Designing a nanobody against an AraC family transcriptional regulator

The target is an AraC family transcriptional regulator from Bacillota, possibly a single domain of it: MSFYHILEYIDSHSSEPLEVQELARLCHMSYSHFAKLFRENYGRSCKEYIKYIRLNKAQDLLVNSDLDIDYIAQETGFYDSSHFIRQYKSWRGITPKQERKFIVS

The starting nanobody, numbered sequentially rather than by an antibody scheme: QVQLQESGGGLVQAGGSLRLSCAVSGSVSSILIMGWYRQAPGKQREFVASILSDGSTSYRDSVKGRFTISRDNAKNTVYLQMNSLKPEDTAVYYCNAITLRSRPTWRIYDYWGQGTQVTVSS

A model of the two together, with the target as the first chain:
Amino acid sequence: MSFYHILEYIDSHSSEPLEVQELARLCHMSYSHFAKLFRENYGRSCKEYIKYIRLNKAQDLLVNSDLDIDYIAQETGFYDSSHFIRQYKSWRGITPKQERKFIVS
Amino acid sequence: QVQLQESGGGLVQAGGSLRLSCAVSGSVSSILIMGWYRQAPGKQREFVASILSDGSTSYRDSVKGRFTISRDNAKNTVYLQMNSLKPEDTAVYYCNAITLRSRPTWRIYDYWGQGTQVTVSS
């Protein structure tokens, strides 16, 4: 796989376990080379990028559906709801439940 | 679709400052990352700075402390304040947007401006 398709690959597989070492192997690169190239092209680690994509997809589902919080966590690739809620709150400053309440007015 | 328009480039003496602007229009709510890249003659395009929708920033080491990326969400405009400019900063500077669209399926799209020339004389 060409490195320049890596964002599309991450996007389409974000709900699955994504190991940075395996992404590097898909691009025919060492871990070190992949990590350097990814940071040079996108300004952050691949792991940080994956988390950011998952959180944005989760926010889209929160805003545009009535899906359960537990289902959203699973659908967007988080280990469990507790982990999702902590990461979301760290990112947004409010919990997923609070985010949804601000939409309904 | 996102459209990007850079401005603010020019000729400046070493030690001087410039402020680049990137006006963003179109589907701006889908933007995950805004960034600045640069390409000097005979070199590959390189990352300069980026800012996420949550306001967090990243910088190339050689510009950290001299350049500041910021945004004005009301105007959908991203800025690069470049201070203490060096001849090595001479390049065409490109604005970049990475978007995530949810409909009909989630897809990543990568958009580039046409670039603005920055020339730093010694």
């Amino acid at each position: 796989m060409s490195f320049y398709h890596i964002l599309e690959y991450i996007d389409s597989h974000s709900s699955e376990p994504l190991e940075v070492q395996e992404l590097a192997r898909l691009c025919h690169m060492s871990y070190s080379h992949f990590a350097k190239l990814f940071r040079e092209n996108y300004g952050r680690s691949c792991k940080e990028y994956i988390k950011y994509i998952r959180l944005n997809k989760a926010q889209d589902l929160l805003v545009n559906s009535d899906l359960d919080i537990d289902y959203i966590a699973q659908e967007t690739g988080f280990y469990d709801s507790s982990h999702f809620i902590r990461q979301y709150k760290s990112w947004r400053g409010i919990t997923p439940k609070q985010e949804r309440k601000f939409i309904v007015s | 679709q996102v459209q990007l328009q850079e401005s603010g480039g020019g000729l400046v003496q070493a030690g001087g400052s410039l402020r680049l602007s990137c006006a963003v229009s179109g589907s701006v709510s889908s933007i995950l990352i805004m960034g600045w890249y640069r390409q000097a003659p005979g070199k590959q395009r390189e990352f300069v700075a980026s800012i996420l929708s949550d306001g967090s920033t990243s910088y190339r080491d050689s510009v950290k402390g001299r350049f500041t990326i910021s945004r004005d969400n009301a105007k959908n405009t991203v800025y690069l304040q470049m201070n203490s400019l060096k001849p090595e900063d001479t390049a065409v500077y490109y604005c970049n947007a990475i978007t995530l669209r949810s409909r009909p399926t989630w897809r990543i799209y990568d958009y580039w401006g046409q670039g603005t020339q920055v020339t730093v004389s010694s």

All structures and binding effects here are predicted by computation, not measured in a laboratory.

1. The starting nanobody is the first reference. Its Leu32 (CDR1) touches target Tyr52 and Asn56, and its Leu52 (CDR2) rests against target Arg44 and Tyr52. Do L32Y and L52D together make it stick better? Result: No, predicted binding is far worse. No reliable complex emerges. Placing a charge in a hydrophobic contact may be costly, but either replacement could be responsible.

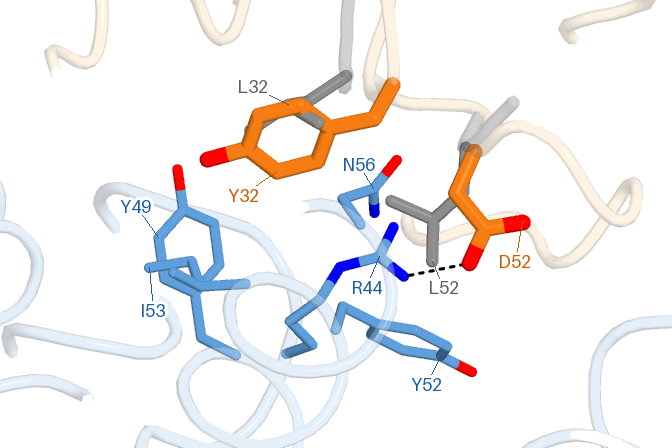
L32Y and L52D near target Arg44, Tyr52 and Asn56, with old side chains gray, new ones orange and target residues blue. Dashes in these pictures mark polar contacts in a single prediction; only those that persist from model to model count as bonds in the text.

2. Binder Leu32 also makes a backbone hydrogen bond to target Tyr52, while Asp54 in CDR2 hydrogen-bonds to target Trp91. Is L32I with D54F a gain or a loss? Result: A predicted gain, and this candidate becomes the reference. Ile32 keeps leucine's contacts, Phe54 lies against target Trp91 and Arg92, and binder Ser56 and Ile108 add backbone hydrogen bonds to target Arg44 and Asp11, respectively. The overall fit may be closer, though neither replacement can be credited alone.

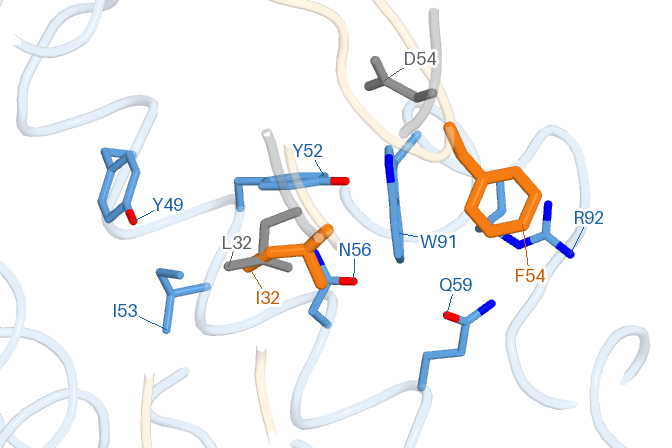
L32I and D54F with target Tyr52, Asn56, Trp91 and Arg92.

3. Arg103, in the binder's CDR3, has no lasting contact with the target. Is complex formation favored or disfavored by R103W? Result: Favored in the prediction, and the replacement is carried forward. Trp103 touches target Leu61 and forms a backbone hydrogen bond with Asp60. Its broad ring probably extends the interface by covering hydrophobic surface on this helix.

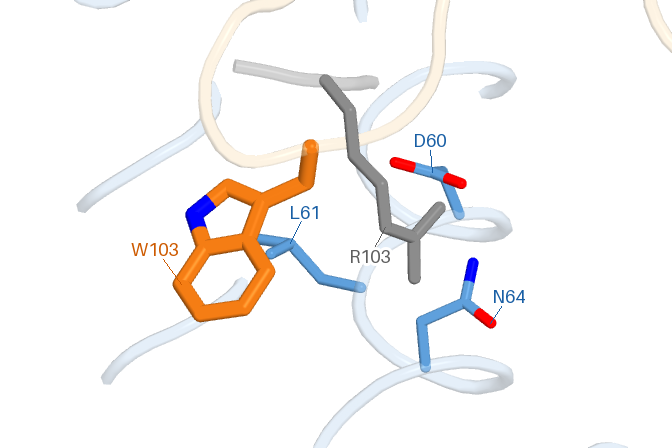
R103W near target Asp60, Leu61 and Asn64, with the old binder laid onto the new pose.

4. Ile33 in CDR1 sits against target Tyr49 and Tyr52. What happens to binding with I33Y? Result: Predicted binding gets weaker, so the reference stands. The new tyrosine loses both partners and only grazes target Tyr42 and Arg44. It is probably too long for the space that isoleucine fills.

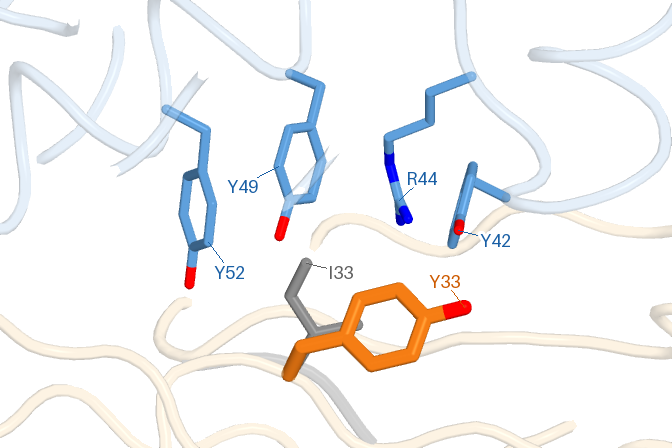
I33Y among target Tyr42, Arg44, Tyr49 and Tyr52.

5. Binder Phe54 contacts target Trp91 and Arg92. True or false: the F54N candidate and the reference bind about equally? Result: True, as modelled, and Phe54 stays. Asn54 touches only Trp91, while binder Ser53 regains a hydrogen bond to target Tyr52, perhaps in compensation. An aromatic ring appears dispensable here.

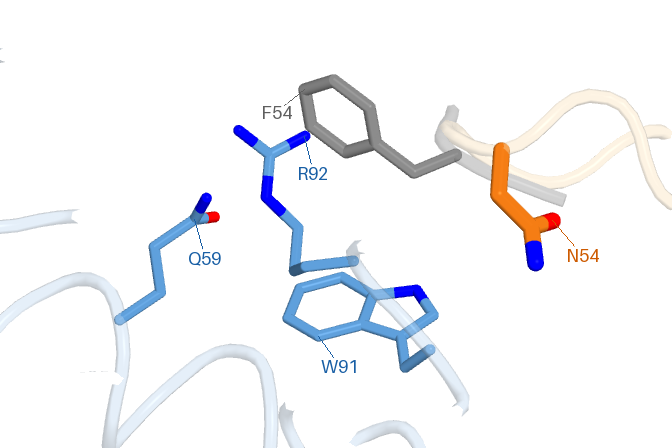
F54N beside target Gln59, Trp91 and Arg92.

6. Ile108 in CDR3 touches target Asp11 and Ile53, with a backbone hydrogen bond to the former. Does I108M tighten binding? Result: No, predicted binding stays roughly where it was, and Ile108 is retained. Methionine preserves these contacts and also reaches target Tyr49. The cost of ordering its flexible side chain may cancel that addition.

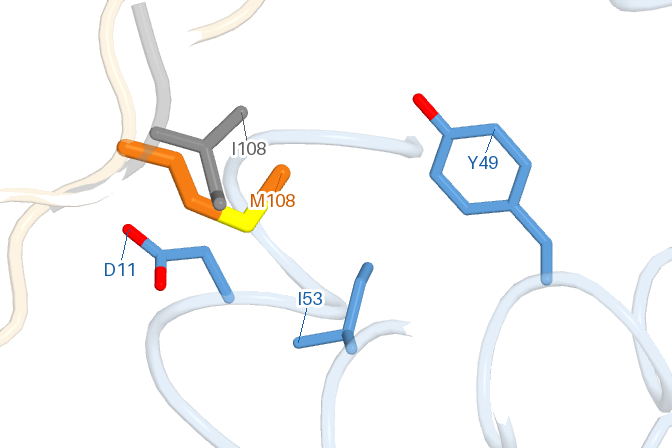
I108M with target Asp11, Tyr49 and Ile53.

7. Ser58 in CDR2 hydrogen-bonds to the backbone of target Gly43 and touches Arg44; Leu100 in CDR3 leans on target Asn56 and Lys57. Is S58Y with L100D a gain or a loss? Result: A large predicted loss, and neither is kept. The candidate cannot be placed reliably on the target. Tyrosine may crowd the target loop, or aspartate may spoil a nonpolar contact, but their effects cannot be separated.

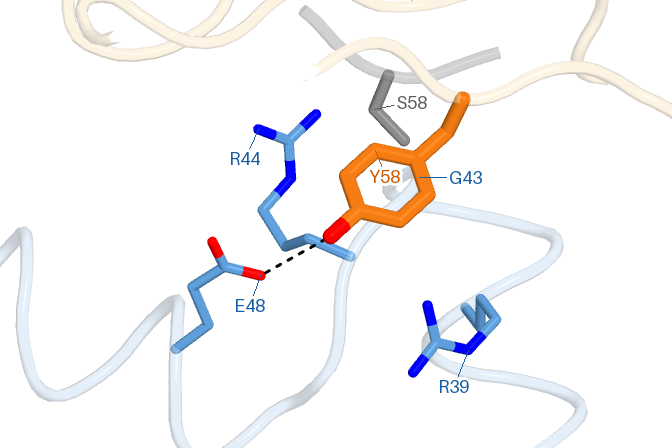
S58Y near target Arg39, Gly43, Arg44 and Glu48.

8. Trp106 in CDR3 touches target Lys57, Leu61 and Thr76 and hydrogen-bonds to Asp60. Does W106L favor or disfavor the complex? Result: The complex is predicted to be favored, making this the new reference. Leu106 nestles against target Lys57, Asp60 and Leu61, with a backbone hydrogen bond to Lys57. Binder Trp103 now reaches target Ser65, and binder Arg107 forms a salt bridge with target Asp11. The smaller hydrophobic side chain may let the whole loop settle better.

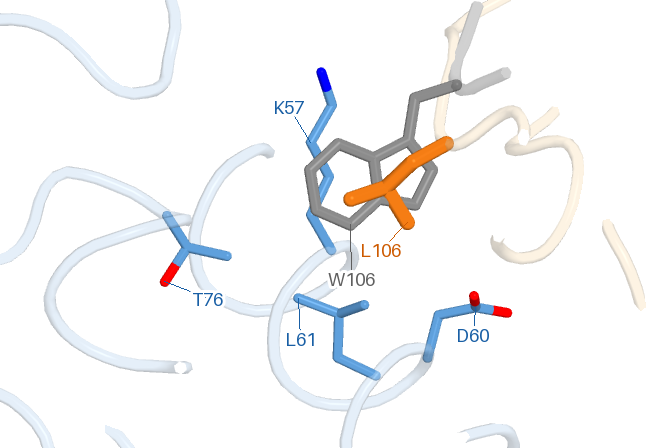
W106L with target Lys57, Asp60, Leu61 and Thr76.

9. Ser53 in CDR2 makes a backbone hydrogen bond to target Tyr52. What happens if we go with S53I? Result: Predicted binding gets much weaker, and Ser53 stays. No dependable binding arrangement is found. Although isoleucine offers the same backbone atoms, its branched bulk may distort the loop that presents them.

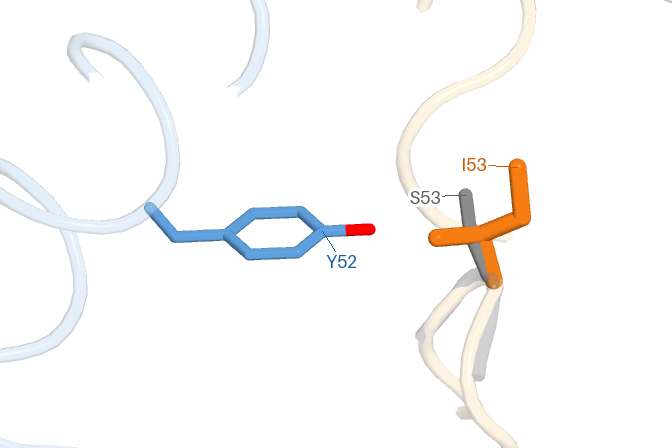
S53I near target Tyr52, with the candidate laid onto the earlier design's pose.

10. Binder Trp103 covers target Leu61 and Ser65 and has a backbone hydrogen bond to Asp60. True or false: W103K leaves binding about equal? Result: False; the candidate is predicted to bind worse and is set aside. Lys103 finds no stable partner, and binder Ser102 loses its hydrogen bond to target Asp60. Like the original arginine, a flexible, charged chain seems a poor substitute for the ring.

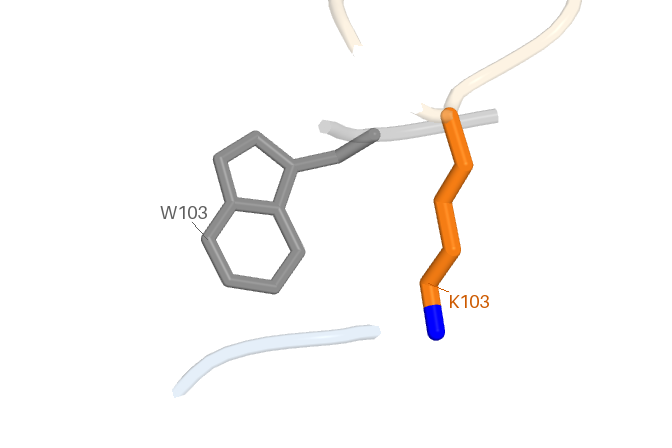
W103K, with the old binder laid onto the new pose and no target residue near enough to draw.

11. Binder Leu52 rests on target Arg44 and Tyr52, and binder Arg107 pairs with target Asp11. Do L52M and R107K make the binder stick better? Result: No, computed binding is far worse, and the reference stands. Met52 keeps the same partners, but Lys107 loses the salt bridge and only brushes Asp11. Binder Trp103 also comes away from the target. This suggests a loosened CDR3, though either of these conservative replacements could contribute.

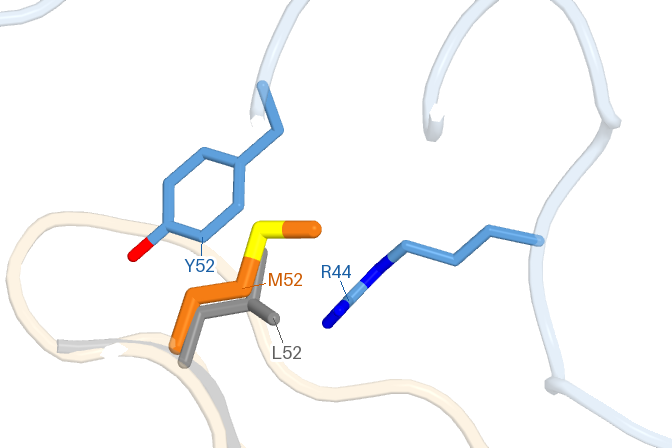
L52M beside target Arg44 and Tyr52.

12. Binder Phe54 still lies against target Trp91 and Arg92. Is F54V a gain or a loss? Result: A large loss in the prediction, so Phe54 remains. Val54 touches only Trp91, and binder Trp103 loses its contacts. Asparagine also gives up Arg92 without a clear penalty, so local contacts do not explain this. Valine's branching next to the backbone might shift how the binder sits.

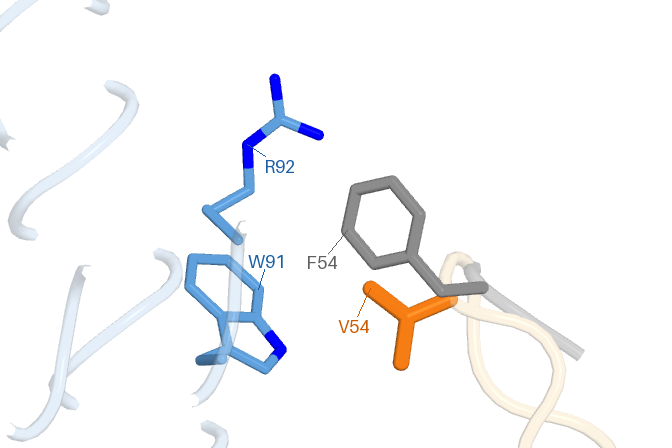
F54V with target Trp91 and Arg92.

13. Binder Leu106 contacts target Lys57, Asp60 and Leu61. Is complex formation favored or disfavored by L106K? Result: Strongly disfavored, as modelled, and leucine is kept. Lys106 retains those contacts and even adds a salt bridge to Asp60, but binder Ser102 loses its bond to that residue and binder Trp103 leaves target Ser65. Lysine may compete for Asp60 while bringing positive charge too close to target Lys57.

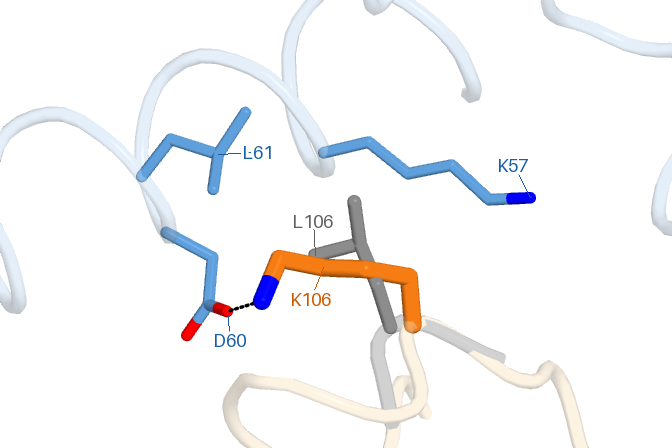
L106K among target Lys57, Asp60 and Leu61.

14. Binder Trp103 engages target Asp60, Leu61 and Ser65. What happens to binding with W103V? Result: It is predicted to weaken, and the reference is unchanged. Val103 holds no persistent contact, and binder Ser102 again loses its bond to Asp60, although binder Arg107 gains one to target Ser12. Hydrophobicity alone seems insufficient without tryptophan's reach.

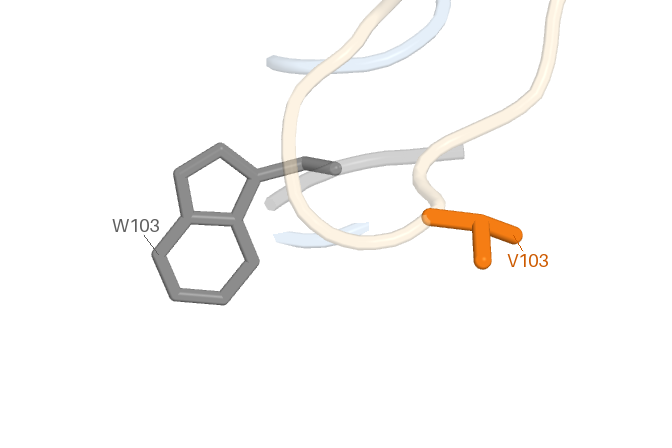
W103V, with the old binder laid onto the new pose and no target residue within drawing range.

15. Ser56 in CDR2 makes a backbone hydrogen bond to target Arg44. True or false: the S56D candidate binds about as well as the reference? Result: True, the two are predicted to be about equal, so Ser56 stays. Asp56 keeps the bond and adds a salt bridge to Arg44. The cost of stripping water from both charges may offset their attraction.

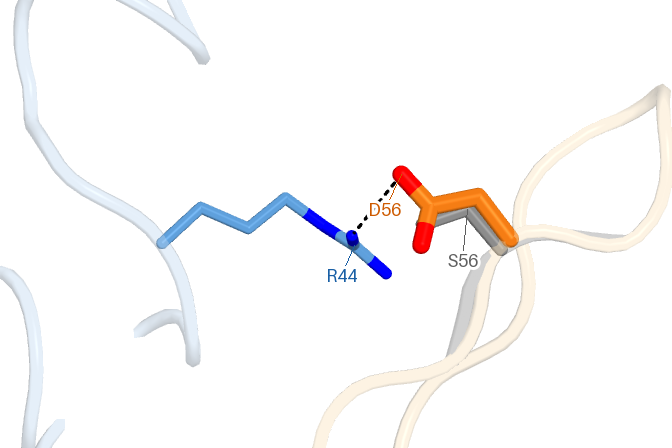
S56D beside target Arg44.

16. Binder Leu52 lies against target Arg44 and Tyr52. Does L52S improve the binder's hold? Result: No, predicted binding is far worse, and leucine remains. No credible complex is obtained. Serine is probably too small and polar to fill this spot, consistent with the poor showing of the candidate carrying aspartate here.

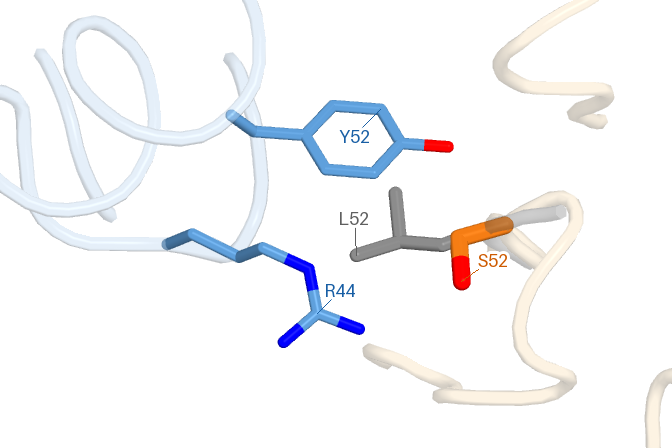
L52S near target Arg44 and Tyr52, with the candidate laid onto the earlier design's pose.

The best design carries L32I, D54F, R103W and W106L, and is predicted to bind far better than the start, with a confidently modelled interface: QVQLQESGGGLVQAGGSLRLSCAVSGSVSSIIIMGWYRQAPGKQREFVASILSFGSTSYRDSVKGRFTISRDNAKNTVYLQMNSLKPEDTAVYYCNAITLRSWPTLRIYDYWGQGTQVTVSS

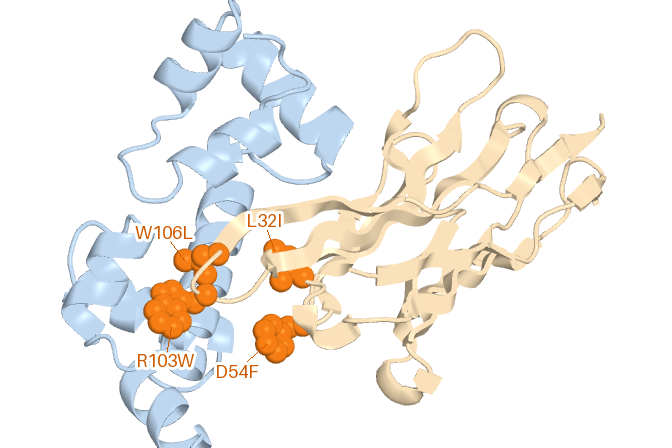
The final complex, with the target pale blue, the binder pale orange and side chains that differ from the start as orange spheres.

Around target Tyr49 and Tyr52, the predictions favor medium-sized aliphatic side chains at binder Ile32, Ile33 and Leu52, with a small Ser53 alongside. Binder position 54 faces target Trp91 and accepts phenylalanine or asparagine. Binder Phe47, Ser56 and Ser58 hold the target stretch from Asn41 to Arg44, with aspartate also tolerated at 56.

Along target Asn56 to Ser65, the predictions favor a large aromatic residue at binder position 103 and a compact hydrophobic one at 106, supported by binder Leu100 and Ser102. Target Asp11 is met by binder Arg107 and by position 108, where isoleucine and methionine serve about equally.

The predictions argue against bulkier residues at binder positions 33 and 53, a small polar one at 52, valine at 54 or 103, and positive charge at 103 or 106. The pairs L32Y with L52D, S58Y with L100D, and L52M with R107K also fare badly, with individual blame unresolved. An added salt bridge does not by itself promise better predicted binding, so judge each replacement by what happens to the neighboring contacts as well.